Reshaping a nanobody against a Capnocytophaga PIN domain protein

The starting design is a nanobody that sits on a PIN domain-containing protein from Capnocytophaga, using its three CDR loops and part of its framework.

Target: MRYLLDTNIILILFQGREKEIRKEIAEILENEKNKFFASIISLNEIIQLYRKKKIKGIDYDRYDTPLKFLKSIITQLPLITYLPFEEKHSLKVATLNFVPKHKDPNDLAIIAHAMSKKMTIISTDDLFPAYQKQGAKVIHNKR

Starting design: QVQLVESGGGLVQPGRSLRLSCAASGYTISGKFVAWYRQAPGKQRELVASILGEFRINYADSVKGRFTISRDNGKNTVYLQMNSLKPEDTAVYYCNVWFGGYWGQGTQVTVSS

Predicted starting complex, target first:
């Protein structure tokens, strides 16, 4: 099966925070028949979080540029294929409506990207399951 | 508590072989993701090889055809067979489990005439 990982799942995996991953989802991640993807939007979001110093537990002296940090994420998570975001994915965004209390345009783009690729989203965001009414498939890693 | 112990490094001449071992305790490697990385002085850590399950294996382009990753679930150990070693393979080699979560202390490999 093909899964698209949201930005926070990528960071959890990179930082080795296995206790934040539910057993059910850990089993998905450890199954060799599964393939894992992320939107290129998530890499841009990680750069934004890095620059705002919002990634807890990162050694900013060791990863002293956003480029070094991003290359390390890509290198150390070799099972993730990053998908380009194309015009057709933006058209898909235009068909979606934000659910109540959700305002993040990057999240909407990630959801649209997964829907366009017909992938199941693995996410920590409590608001992502509400997009199932609009046709998203979501596995929620409730913390 | 997860512990990873790398061994099998050393000083060898170009063209020779080494076999690295990573023994795990407190973590069962069977069916799970395990990887070898290496880091040369002044460089970033880079992926060398990874294995998930029995058959999902990946290699860095620079080592394809020369290195083989394998595991022995009965010994809870992962191996890296390194053939046709080159000076550019000189690095500290680390094993890693849980997608970057646990690392060993590393074993030094030096390829020099």
């Amino acid at each position: 099966m093909r899964y698209l990982l949201d930005t926070n799942i990528i960071l959890i995996l990179f930082q080795g925070r296995e206790k934040e991953i539910r057993k059910e989802i850990a089993e998905i991640l450890e199954n060799e028949k599964n393939k894992f993807f992320a939107s290129i939007i998530s890499l841009n979001e990680i750069i934004q979080l890095y620059r705002k110093k919002k990634i807890k537990g990162i050694d900013y002296d060791r990863y002293d540029t956003p480029l070094k940090f991003l290359k390390s994420i890509i290198t150390q998570l070799p099972l993730i294929t990053y998908l380009p975001f194309e015009e057709k994915h933006s058209l898909k965004v235009a068909t979606l409506n934000f659910v109540p209390k959700h305002k993040d345009p990057n999240d909407l783009a990630i959801i649209a990207h997964a829907m366009s690729k017909k992938m199941t989203i693995i996410s920590t965001d409590d608001l992502f399951p509400a997009y199932q009414k609009q046709g998203a498939k979501v596995i929620h890693n409730k913390r | 508590q997860v512990q990873l112990v790398e061994s099998g490094g050393g000083l060898v001449q170009p063209g020779r072989s080494l076999r690295l071992s990573c023994a795990a305790s407190g973590y069962t490697i069977s069916g799970k993701f395990v990887a070898w990385y290496r880091q040369a002085p002044g460089k970033q850590r880079e992926l060398v090889a990874s294995i998930l399950g029995e058959f999902r294996i990946n290699y860095a382009d620079s080592v394809k055809g020369r290195f083989t990753i394998s595991r022995d679930n009965g010994k809870n150990t992962v191996y890296l067979q390194m053939n046709s070693l080159k000076p550019e393979d000189t690095a500290v080699y680390y094993c890693n489990v849980w997608f970057g979560g646990y690392w060993g202390q590393g074993t030094q490999v030096t390829v020099s005439s």

Numbering is sequential along each chain, not an antibody scheme. The binder's CDR3 lies against target Leu13, Glu18 and Leu29, its CDR1 and CDR2 around target Glu30, Glu32 and Leu79, and its framework beside target Thr75 and Gln76. Every structure and binding effect here is computed, not measured. Each design makes replacements in the incumbent, the best binder so far, and is compared with it.

What do Leu52Arg and Arg56Lys do together in CDR2? Leu52 rests on target Glu32 and Leu79, and Arg56 hydrogen-bonds to the backbone of target Asn34.

Result: The pair is predicted to be very harmful, with no reliable pose, and the start remains the incumbent. A charge beside target Leu79 may be costly, but either replacement could be responsible.

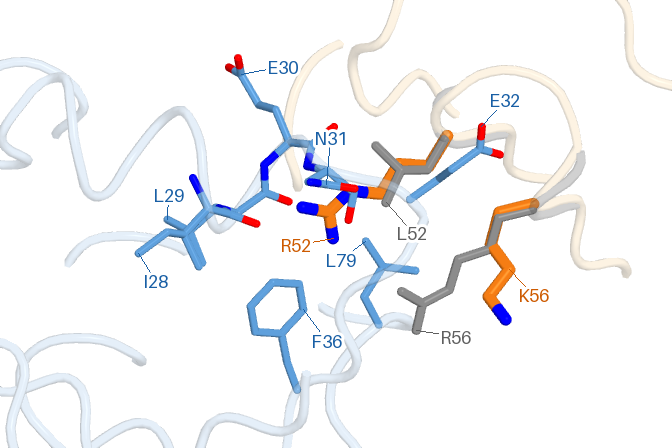
Leu52Arg and Arg56Lys laid onto the earlier pose near target Glu32 and Leu79, with old side chains gray, new ones orange and target residues blue. In every panel, a dashed line is a polar contact in that particular model; the description keeps to bonds found in a majority of the models.

How does Tyr27Lys fare in CDR1, where the tyrosine only grazes target Glu30?

Result: It is computed to be favorable, and this design becomes the incumbent. Lys27 forms a salt bridge with target Glu18, and binder Gly100 gains a backbone hydrogen bond to target Leu13. A flexible, positive side chain probably suits this acidic patch.

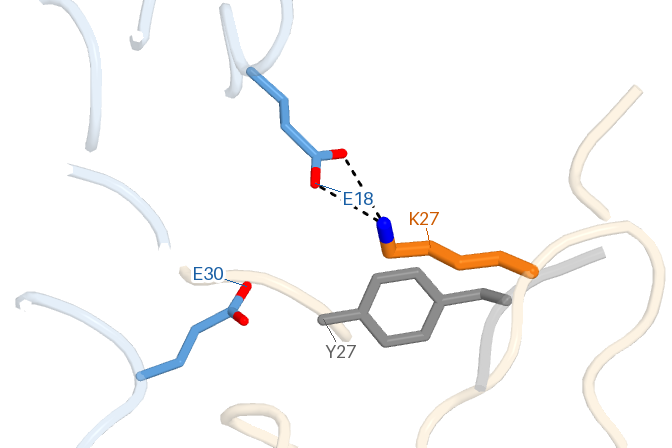
Tyr27Lys with target Glu18 and Glu30.

What happens with Phe99Tyr in CDR3? The phenylalanine nestles among target Leu13, Leu77 and Leu79.

Result: The replacement is predicted to be harmless, without a gain, and is not kept. Tyr99 retains those contacts and hydrogen-bonds to the backbone of target Leu29. That bond may only repay the cost of burying a hydroxyl.

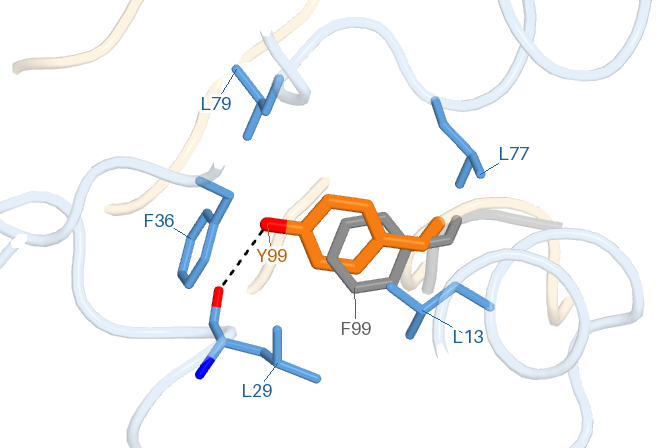
Phe99Tyr with target Leu13, Leu29, Leu77 and Leu79.

What follows from Lys32Tyr in CDR1 with Gly53Lys in CDR2? Lys32 makes a salt bridge with target Glu30, while Gly53 brushes target Glu32.

Result: This design is computed to be strongly unfavorable, finds no dependable pose and is dropped. Losing the salt bridge or crowding the glycine's position could each explain it.

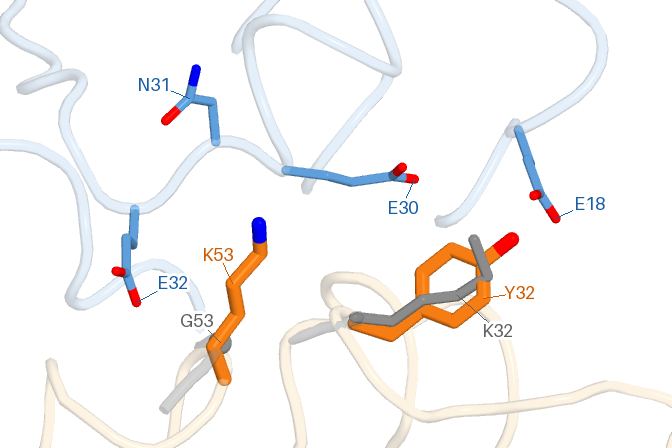
Lys32Tyr and Gly53Lys with target Glu30 and Glu32.

What is the effect of Tyr102Phe in CDR3, where the tyrosine hydrogen-bonds to target Glu18?

Result: It is predicted to be harmful, so Tyr102 stays. Phe102 makes no lasting contact, and binder Trp98 moves from target Gly16, Arg17 and Glu18 toward Leu77, Leu79 and Ile80. The hydroxyl seems to hold the loop at the glutamate.

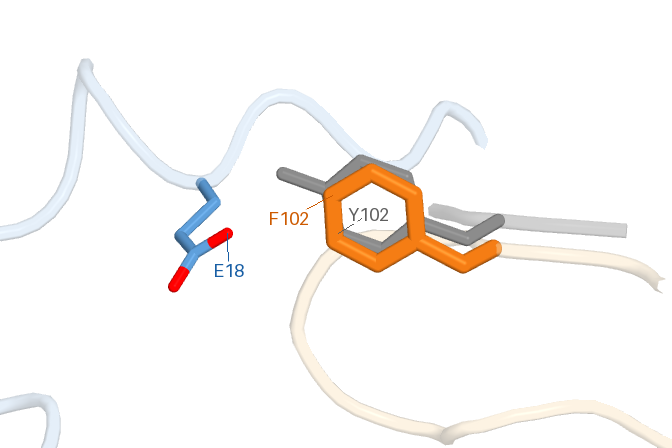
Tyr102Phe with target Glu18.

How do Phe33Leu in CDR1 and Phe55Leu in CDR2 fare together? Phe33 covers target Pro78 and Leu79. Phe55 leans on target Glu32 and hydrogen-bonds to it through its own backbone.

Result: The pair is computed to be about neutral, and the incumbent stands. Leu33 reaches only target Leu79, and Leu55 keeps only the backbone bond, which needs no particular side chain. The lost packing has no evident net cost here.

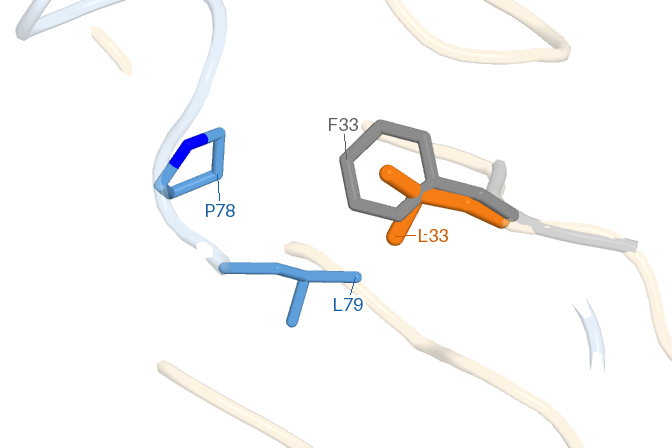
Phe33Leu with target Pro78 and Leu79.

What does Gly101Leu do in CDR3, where the glycine lightly touches target Gly16?

Result: It is predicted to be severely harmful and is discarded. No trustworthy pose emerges, perhaps because the loop needs glycine's flexibility or lacks room for a side chain.

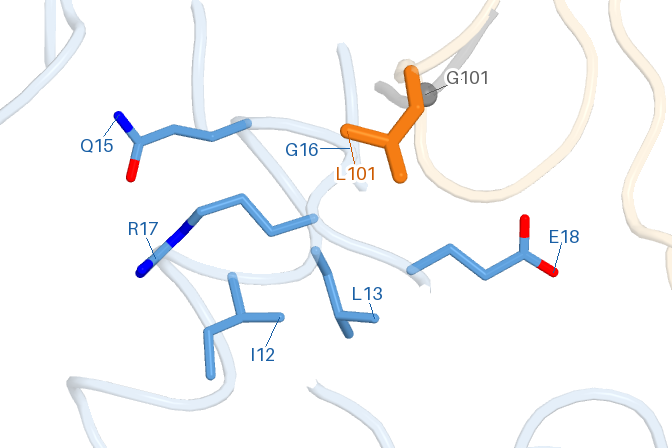
Gly101Leu laid onto the earlier pose near target Leu13 and Gly16.

How does Arg56Tyr affect CDR2? In the incumbent, the arginine hydrogen-bonds to the backbone of target Glu32 and Asn34 and lies against Glu32 and Leu79.

Result: The computed effect is unfavorable, and Arg56 remains. Tyr56 keeps only the contact with target Leu79, and binder Tyr37 loses its bond to the backbone of target Gln76. Arginine's long reach and branched hydrogen-bonding tip probably serve exposed backbone better than a ring does.

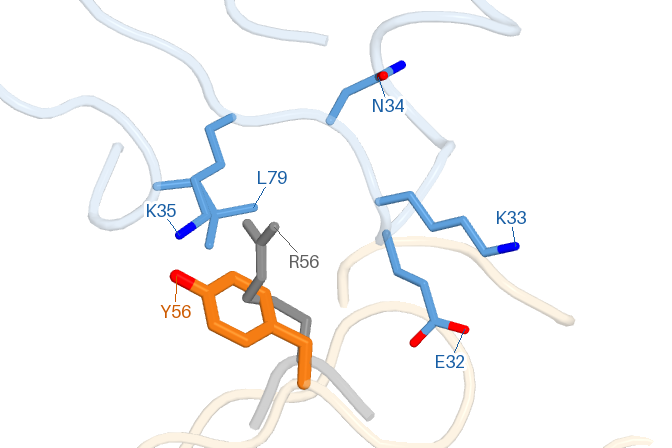
Arg56Tyr with target Glu32, Asn34 and Leu79.

What comes of Phe55Val in CDR2 with Phe99Trp in CDR3? Phe55 contacts target Glu32, and Phe99 sits among target Leu13, Leu77 and Leu79.

Result: Together they are predicted to be helpful, and both enter the incumbent. Val55 has no persistent contact, whereas Trp99 adds target Leu29, Phe36 and Ile80 to its neighbors. Binder Trp98 also gains a hydrogen bond to target Glu18. Fuller packing of the hydrophobic pocket is a plausible cause, though neither replacement is tested alone.

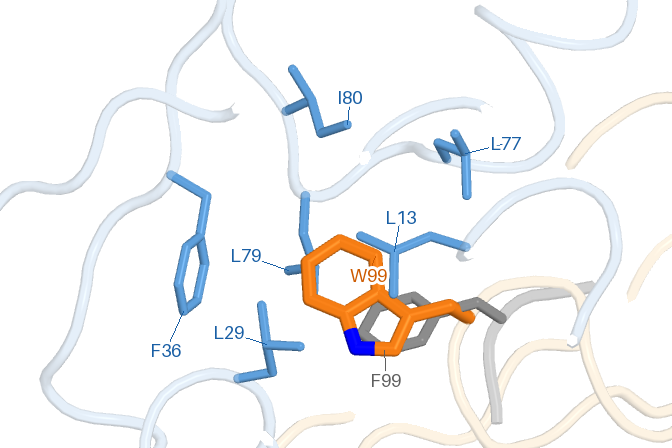
Phe99Trp with target Leu13, Leu29, Phe36, Leu77, Leu79 and Ile80.

What about Arg56Lys in CDR2 with Trp99Phe in CDR3? Arg56 bonds to the backbone of target Glu32, and Trp99 spans the pocket just described.

Result: This combination is computed to be unfavorable and is set aside. Lys56 merely skims target Glu32 and Asn34, while Phe99 loses target Leu29, Phe36 and Ile80. Both losses may matter, and their shares cannot be separated.

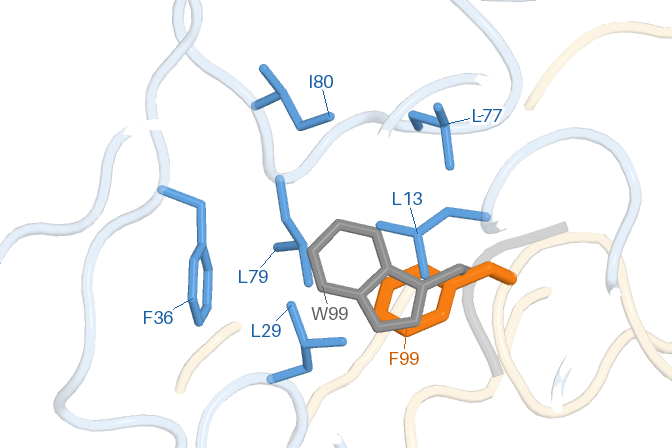
Trp99Phe with target Leu13, Leu29, Phe36, Leu77, Leu79 and Ile80.

What does Leu52Phe do in CDR2, where the leucine now rests only on target Glu32?

Result: Predicted to be helpful, it joins the incumbent. Phe52 lies across target Glu30, Asn31, Glu32 and Leu79, so a broad, uncharged ring probably covers this surface better. The gain comes although framework Gln44 loses its contacts with target Lys68 and Ser72.

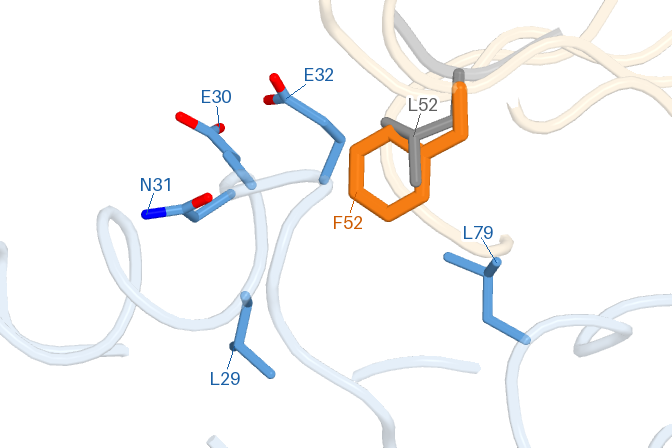
Leu52Phe with target Glu30, Asn31, Glu32 and Leu79.

How do Gly31Leu in CDR1 and Gly100Asp in CDR3 fare? Gly31 just reaches target Glu32, and Gly100 shares a backbone hydrogen bond with target Leu13.

Result: The pair is computed to be highly unfavorable, has no convincing pose and is rejected. Either side chain could distort its loop, and the aspartate may also be repelled by the target's glutamates.

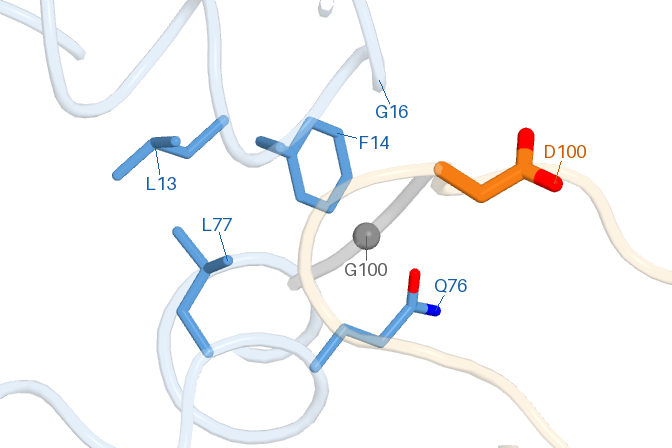
Gly100Asp laid onto the earlier pose near target Leu13, Phe14 and Gly16.

What happens with Gly101Lys in CDR3? The glycine makes only faint contact with target Leu13 and Gly16.

Result: The replacement is predicted to be harmful, so Gly101 stays. Lys101 presses on target Gly16, binder Trp98 shifts toward target Leu29 and Phe36, and binder Lys27 loses its salt bridges to target Glu18 and Glu30. As with leucine, adding a side chain here appears to disturb the loop.

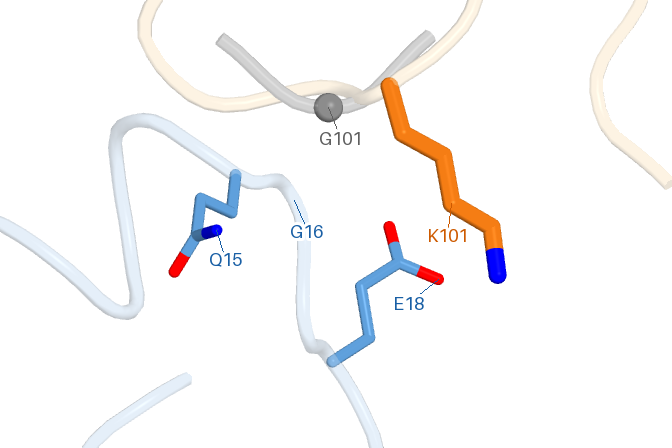
Gly101Lys with target Gln15, Gly16 and Glu18.

What does Phe33Leu do by itself in CDR1, where the ring still covers target Pro78 and Leu79?

Result: It is computed to be unfavorable and is not adopted. Leu33 again loses target Pro78, a likely cost of giving up the flat ring. The earlier neutral design also carried Phe55Leu and had a different incumbent, so the cost may depend on context.

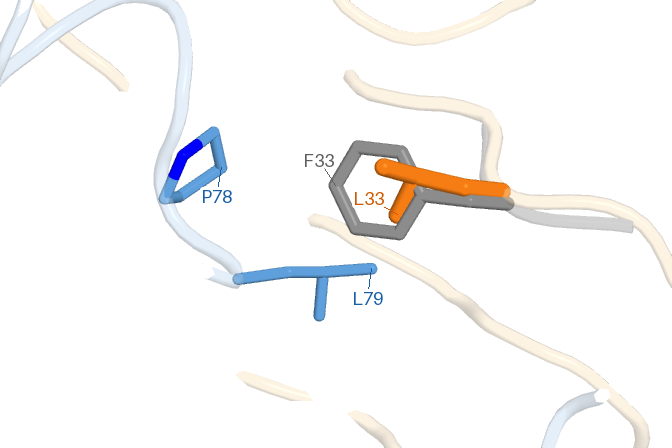
Phe33Leu with target Pro78 and Leu79.

How does Trp98Glu fare in CDR3? The tryptophan contacts target Leu13, Gly16, Arg17, Glu18, Ile21 and Glu30, with hydrogen bonds to the glutamates.

Result: It is predicted to be very harmful, with no credible pose, and Trp98 is retained. Glutamate probably fails both by removing a large packing surface and by placing negative charge among acidic residues.

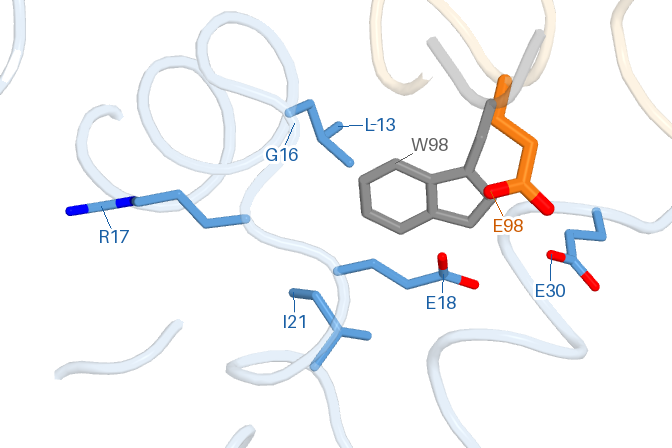
Trp98Glu laid onto the earlier pose near target Leu13, Glu18, Ile21 and Glu30.

What do Gly100Glu and Tyr102Ile do together in CDR3? Gly100 bonds to the backbone of target Leu13, and Tyr102 both touches and hydrogen-bonds to target Glu18.

Result: The computed effect is strongly unfavorable, and the incumbent is unchanged. Glu100 lands near the like charges of target Glu18 and Glu30, Ile102 has no stable contact, and binder Trp98 loses its bond to target Glu18. Repulsion and the missing hydroxyl may both contribute.

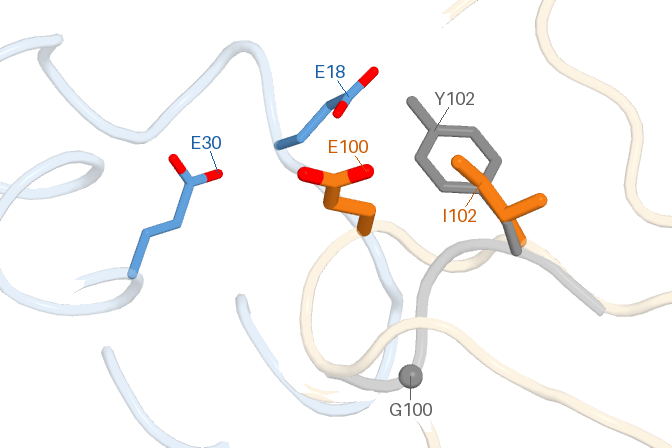
Gly100Glu and Tyr102Ile near target Glu18 and Glu30, with the old binder laid onto the new pose.

The best design overall carries Tyr27Lys, Leu52Phe, Phe55Val and Phe99Trp. It is computed to be far more favorable than the start, with a confidently predicted interface.

Final design: QVQLVESGGGLVQPGRSLRLSCAASGKTISGKFVAWYRQAPGKQRELVASIFGEVRINYADSVKGRFTISRDNGKNTVYLQMNSLKPEDTAVYYCNVWWGGYWGQGTQVTVSS

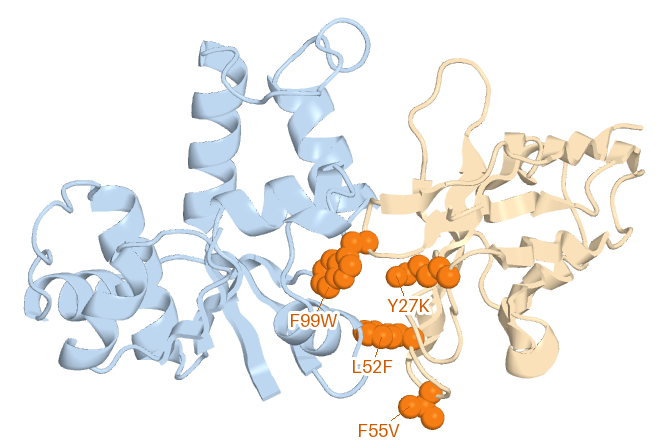
The final complex, with the target pale blue, the binder pale orange and side chains that differ from the start as orange spheres.

Against this target, the predictions favor aromatic packing alongside positive charges and hydrogen-bond donors. The target pocket lined by Leu13, Leu29, Phe36, Leu77, Leu79 and Ile80 takes a large ring at binder position 99, with tryptophan in the best design. Binder Phe33 covers target Pro78 and Leu79, and binder Phe52 covers target Glu30 through Glu32. Target Glu18 and Glu30 are met by binder Lys27, Lys32, Trp98 and the hydroxyl of Tyr102, while the target backbone at Glu32 and Asn34 suits binder Arg56.

The predictions disfavor a side chain at binder position 101 and negative charge at 98. On the less certain evidence of paired replacements, they also disfavor acidic residues at 100, arginine at 52, and departures from Gly31, Lys32 and Gly53.